Designing a minibinder against YjcF

The binder covers a surface of the Jannaschia protein YjcF where helices, strands and loops present hydrophobic patches among polar and charged side chains.

Target sequence: MIARHDELPPEAVAIRRAVFIEEQGIPEPLELDGTDPGFTHWVLHENDHPVATLRSKVTDGEVKIGRVATLARARGRGHAKRLIEAAMEAARRDGATRAYLSAQETVIPWYESLGFTAEGPPYDDAGIPHRDMRKGL

Starting binder, 76 residues: EELSEEEMERLVRELVRLPPEAFRTPEGRRRFARAFLRLGRALFARYRRGGPPRSAQGRRLLRAFFFFRDINNTIN

Folding the sequences together gives this model.
């Protein structure tokens, strides 16, 4: 079951703390940095337990997705993909026509498997080659 | 473990150079995750002691870490 929230719910905070702060070591002010207002928040439940989350925002007809996190015990089960698909479908119903992300070249094939297409020339971001990637909704 | 900024840059280059095929296997995904977590431990130990990075190199490393975080969390 996937739940949609217009404000950051406690379940999403708990998952993000477990993954980003506890597992990955990100300092709390960098993870909970005041940017969550204005995003839609998605929580996936496995057997009634919240196990994965992401946030999405539609701007100028494009949906952007971030803060993707799955609890370690629930990884490898396609949960991130299901959440991404749910956020994109909701954005389509709300009038968005595209999904956008910037992808490191090494993961382009993974995003292509979700229907994204690389557009434009490669560009540098933090010394890492990137491509803009878009998918029609 | 404490790493210099130069050592962290080498780790970023290692992560960038992984071929796309590496992400198709559990072993390759684990190798990516280990390098990514090692980068994070070193970077955020510095952040905790001295706050946000002041150098251009330090700011690049922080940005790169969050890019790799998104990859790691999406492909799992």

At the start, binder helix 3 lies along the target from Glu23 to Leu30. Helix 4 shares that stretch and also reaches target Gln104 to Tyr111 and Asp125 to His130, where helices 1 and 2 add contacts. All structures and outcomes here reflect a computer prediction of the interface, not a measurement. Changes are always to the binder, and target residues are marked as such.

1. What does R60M/F68Y/R69K do to the starting design? Result: The mutant is a much poorer predicted binder. Originally, Arg60 grazes target Ala126, Phe68 rests on target Ile128, and Arg69 touches target Phe20 and pairs with target Glu31. The mutant cannot be placed reliably, and no single change can be blamed.

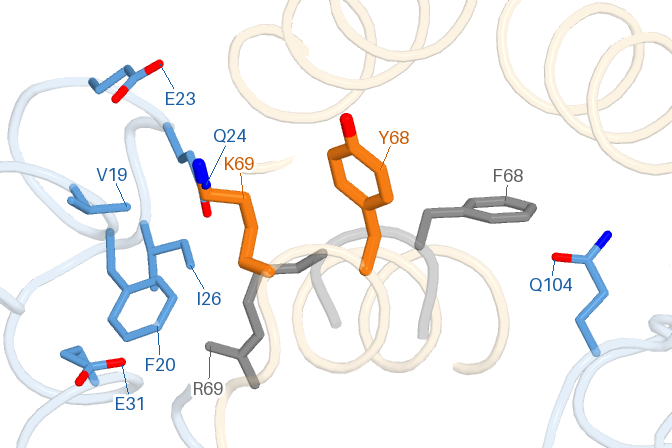
R69K and F68Y overlaid on the earlier pose, with old side chains gray, new ones orange and target residues, including Phe20 and Glu31, blue. Here and below, any dashes link polar atoms that lie close in one sampled model; the text goes by what most predictions agree on, which may be fewer bonds.

2. How does N76R fare? Result: Predicted binding is about the same, so Asn76 stays. Arginine keeps the backbone hydrogen bond to target Gly76 and adds a salt bridge to target Glu23, but repulsion from nearby target Arg75 may cancel the gain.

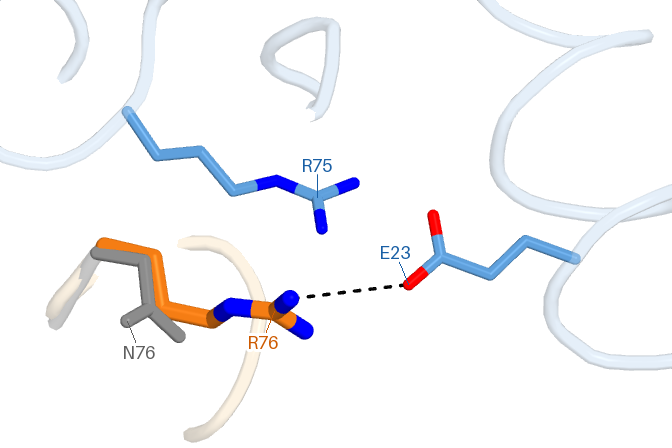
N76R with target Glu23 and Arg75.

3. What follows from I71W in helix 4? Result: The predicted effect is neutral, and Ile71 stays. Tryptophan keeps target Val107 and trades target Gln104 for Trp110 and Tyr111. Meanwhile Phe68 gains target Gln104 and Phe23 loses target Thr106, so the exchanges may balance.

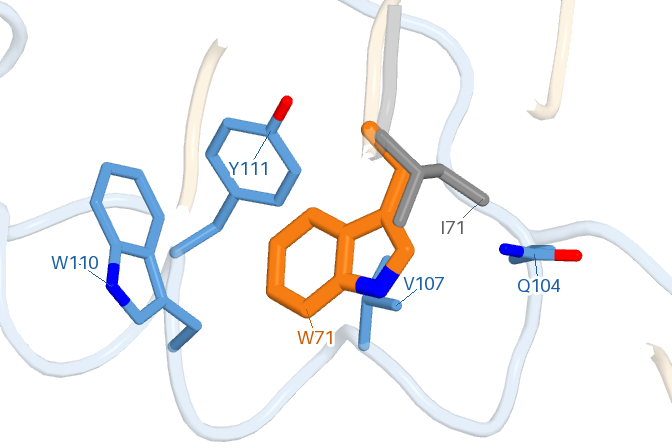
I71W with target Gln104, Val107, Trp110 and Tyr111.

4. What happens with R48V in helix 3? Result: The modelled interaction gets much weaker. Arg48 hydrogen-bonds to the backbone of target Gly25, and the mutant has no dependable pose. Valine's side chain cannot make that bond and suits helices less well, and either could matter.

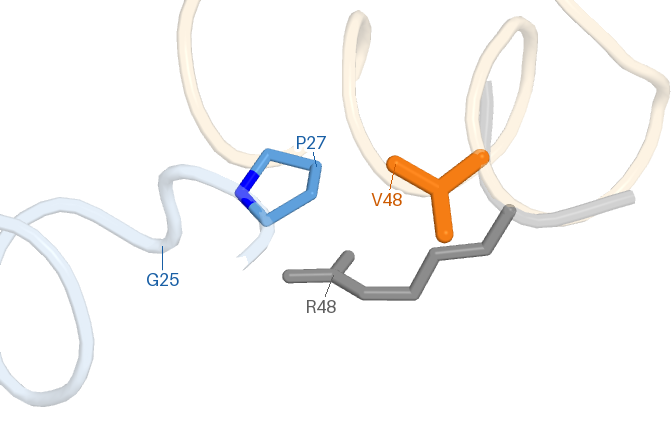
R48V overlaid on the earlier pose, near target Gly25 and Pro27.

5. How does R63K/F66L compare? Result: It is a poorer predicted binder. Arg63 forms a salt bridge with target Asp125 and touches target Ala126, while Phe66 lies against target Ile26. The shorter replacements may reach these partners less well, but their placement is uncertain and their effects cannot be separated.

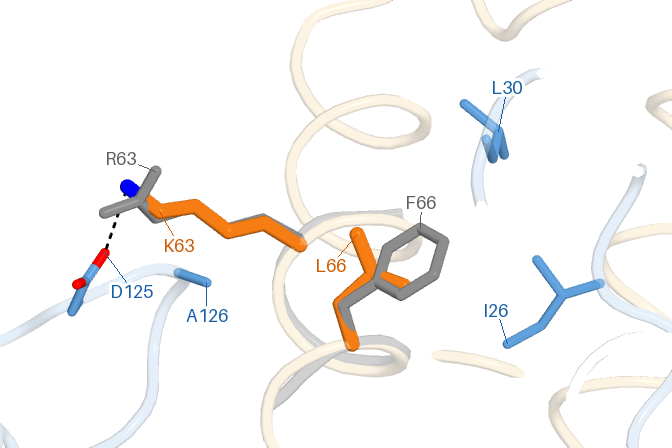
R63K and F66L with target Ile26, Leu30, Asp125 and Ala126.

6. What is the effect of N73H? Result: It is expected to reduce affinity sharply. Asn73, in helix 4, hydrogen-bonds to target Gln24 and the backbone of target Val68. No reliable pose emerges with histidine, whose ring probably cannot reproduce the small amide's geometry.

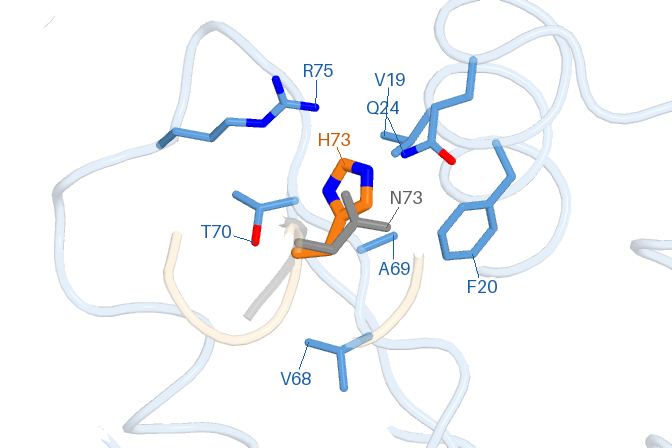
N73H among target residues including Phe20, Gln24 and Val68.

7. What does F23D do in helix 2? Result: Predicted affinity hardly moves, and Phe23 stays. Aspartate gives up the ring's contacts with target Thr106 and Val107, while Phe67 picks up target Ala126. The lost packing appears dispensable.

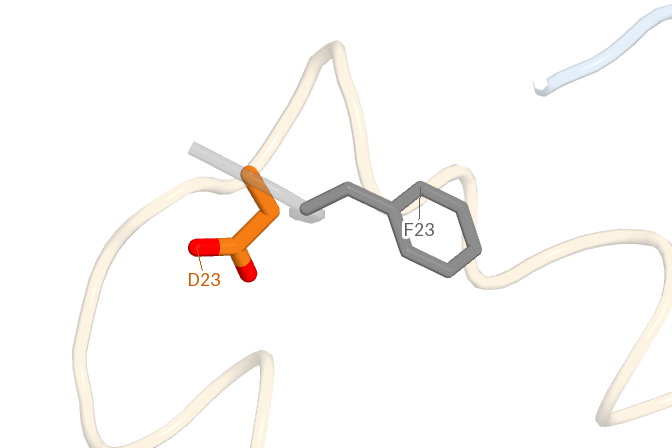
F23D with the old binder overlaid on the new pose and no target residue close enough to draw.

8. How does I71V fare? Result: It is a better predicted binder and becomes the best design so far. Valine still touches target Gln104 and Val107. Phe67 gains a backbone hydrogen bond to target Gln104 and contact with target Ala126, and Phe68 also reaches that glutamine, though Asn76 loses target Arg75. Helix 4 may settle more snugly, but size alone is no explanation, since tryptophan is tolerated here.

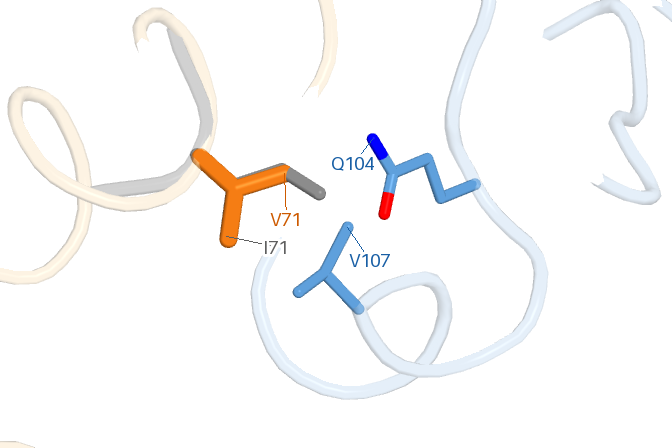
I71V with target Gln104 and Val107.

9. What does N73H do with Val71 in place? Result: The predicted effect is again strongly negative. Asn73 has the same bonds to target Gln24 and Val68 beforehand, and the mutant again lacks a trustworthy pose, supporting a specific need for the amide.

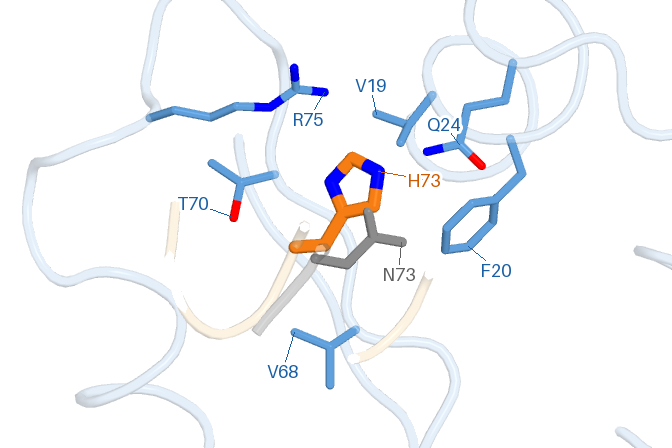
N73H near target residues including Gln24, Val68 and Arg75.

10. What follows from L37G in helix 3? Result: The modelled interaction gets far weaker. Leu37 leans on target Gln24, and the mutant's position is unresolved. Glycine removes the side chain and also makes a helix more flexible, so this mutant alone cannot distinguish the two causes.

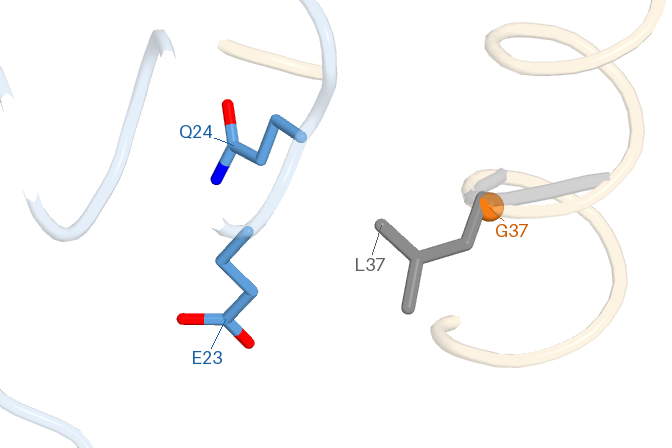
L37G overlaid on the earlier pose, beside target Glu23 and Gln24.

11. What about T74G in helix 4? Result: It is a far poorer predicted binder. Thr74 sits against target Trp110 and Tyr111, whereas the mutant cannot be placed with confidence. Glycine presumably leaves those rings uncovered and may fray the helix end.

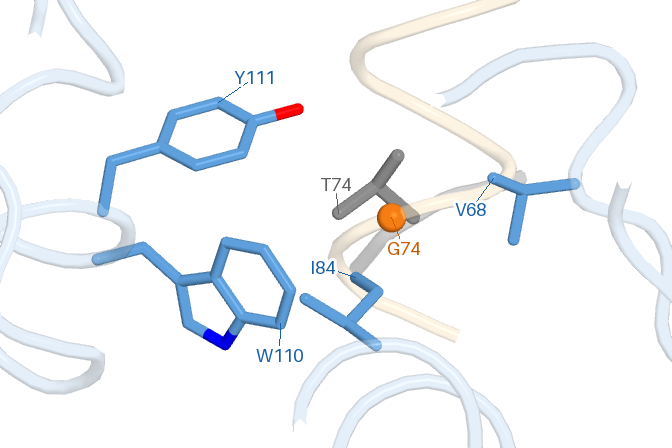
T74G with target Val68, Ile84, Trp110 and Tyr111.

12. What about T74L? Result: It is expected to enhance affinity and is carried forward with Val71. Leucine keeps target Trp110 and Tyr111 and adds target Val68. Together with the glycine mutant, this suggests a hydrophobic pocket that threonine only partly fills.

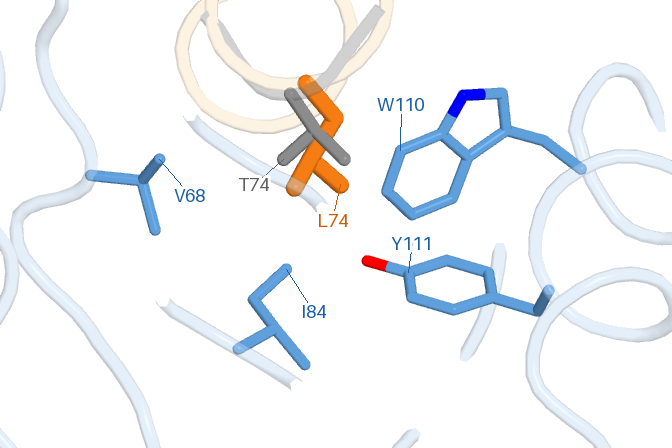
T74L with target Val68, Ile84, Trp110 and Tyr111.

13. How does F67H/N76Q compare with the best design so far? Result: The predicted effect is positive, and both changes are kept. His67 retains the ring contacts with target Asp125, Ile128 and His130, loses target Ala126, and hydrogen-bonds to the aspartate, against which Arg63 stops packing. Gln76 keeps the backbone bond to target Gly76 and adds packing and a hydrogen bond with target Arg75. Either new polar contact could account for the gain.

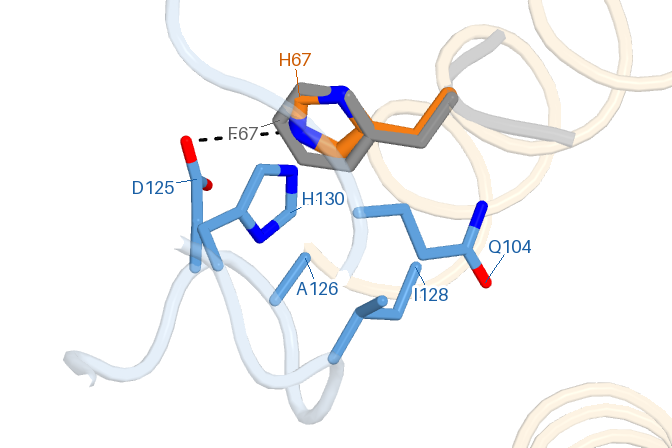
F67H with target Gln104, Asp125, Ala126, Ile128 and His130.

14. What does V16T/F65H/F66Y do? Result: The modelled interaction gets weaker. Position 16, in helix 1, keeps target Pro129 but loses target Ile128. His65 preserves contact with target Ile26, while Tyr66 loses it and only brushes target Leu30. Although Arg63 regains packing with target Asp125, the added polarity, taken together, seems ill suited to these hydrophobic patches.

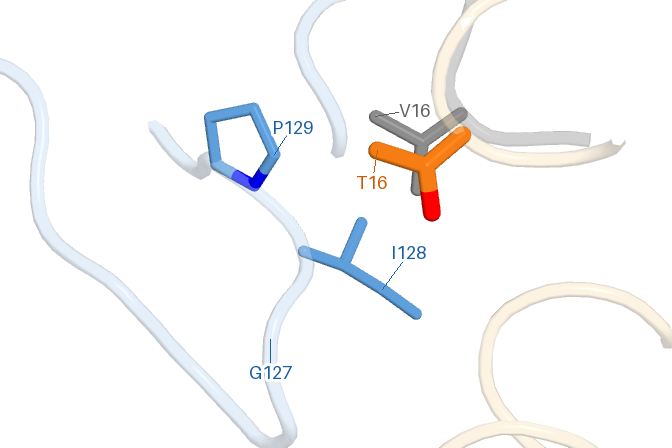
V16T with target Gly127, Ile128 and Pro129.

15. How does V16N/H67Q fare? Result: It is expected to reduce affinity. Asn16 keeps target Ile128 and trades target Pro129 for a hydrogen bond to the backbone of target Gly127. Gln67 hydrogen-bonds to target Asp125 and His130 and has a backbone bond with target Gln104, while Pro20 gains target Pro109. The extra bonds may not repay the packing lost by valine and the histidine ring, though neither change is isolated.

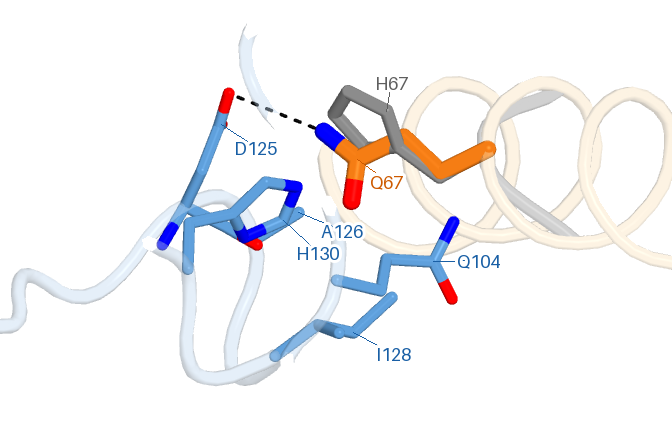
H67Q with target Gln104, Asp125, Ala126, Ile128 and His130.

16. What is the effect of F23L/R69S/N72Y? Result: The modelled interaction gets stronger, and all three changes are kept. Leu23 still touches target Thr106. Ser69 hydrogen-bonds to target Gln24, giving up contact with target Phe20 and the salt bridge to target Glu31, but removing a positive charge beside target Arg67. Where Asn72 only skims target Gln24, Tyr72 lies against target Glu23 and hydrogen-bonds to it and to target Arg75. Pro20 gains target Thr106 and Pro109, and Arg63 packs against target Asp125 again. Less repulsion and tyrosine's reach are both plausible contributors.

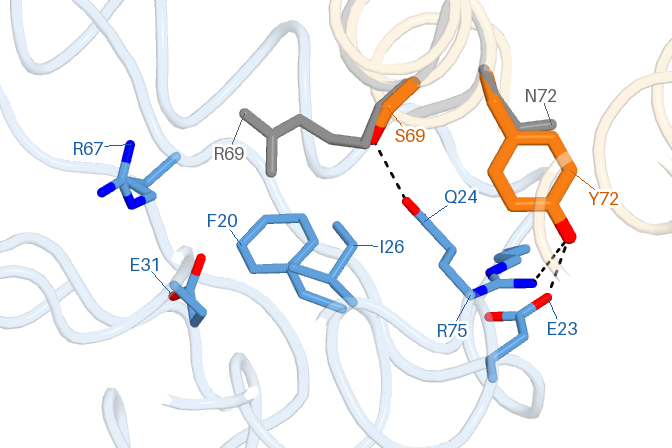
R69S and N72Y with target residues including Glu23, Gln24, Glu31, Arg67 and Arg75.

17. What follows from L37A? Result: Predicted binding is essentially unchanged, and Leu37 stays. Alanine loses leucine's contacts with target Glu23 and Gln24, while Leu62 gains target Leu30. Since alanine favors helices, glycine's penalty here more likely comes from backbone flexibility than from lost packing.

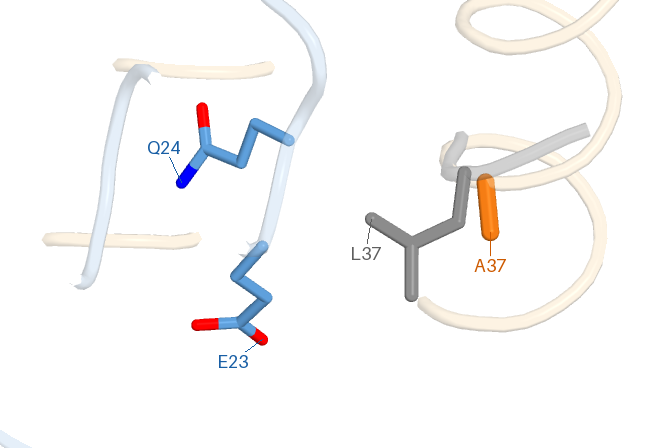
L37A with target Glu23 and Gln24.

The best design overall is mutant 16, which carries F23L/F67H/R69S/I71V/N72Y/T74L/N76Q. It is a far better predicted binder than the start, and its interface is modelled with confidence.

Final sequence: EELSEEEMERLVRELVRLPPEALRTPEGRRRFARAFLRLGRALFARYRRGGPPRSAQGRRLLRAFFHFSDVYNLIQ

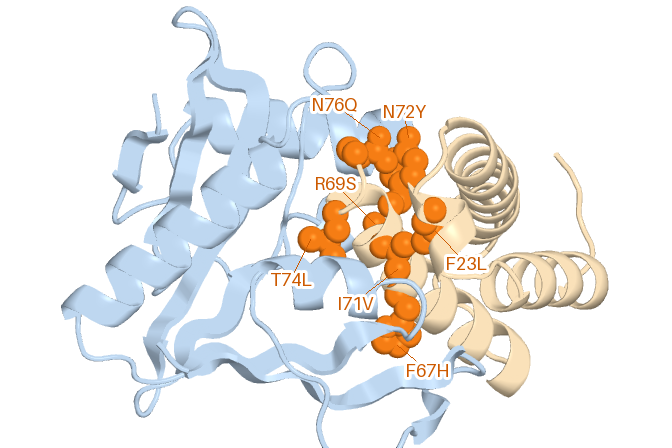
The final complex, with the target pale blue, the binder pale orange and side chains that differ from the start as orange spheres.

The predictions favor an interface carried mainly by binder helix 4. The clearest preferences are valine at 71 against target Gln104 and Val107, asparagine at 73 bonding to target Gln24 and Val68, and leucine at 74 among target Val68, Trp110 and Tyr111. With support only from combined changes, they also favor polar side chains that find partners: His67 with target Asp125, Ser69 with target Gln24, and Tyr72 and Gln76 around target Arg75.

They lean toward keeping Arg48 and, less certainly, Arg63 and hydrophobic side chains at 16, 65 and 66. Binder position 23 is tolerant, and 37 accepts alanine. They argue against histidine at 73, glycine at 37 or 74, and giving up hydrophobic packing merely to add hydrogen bonds.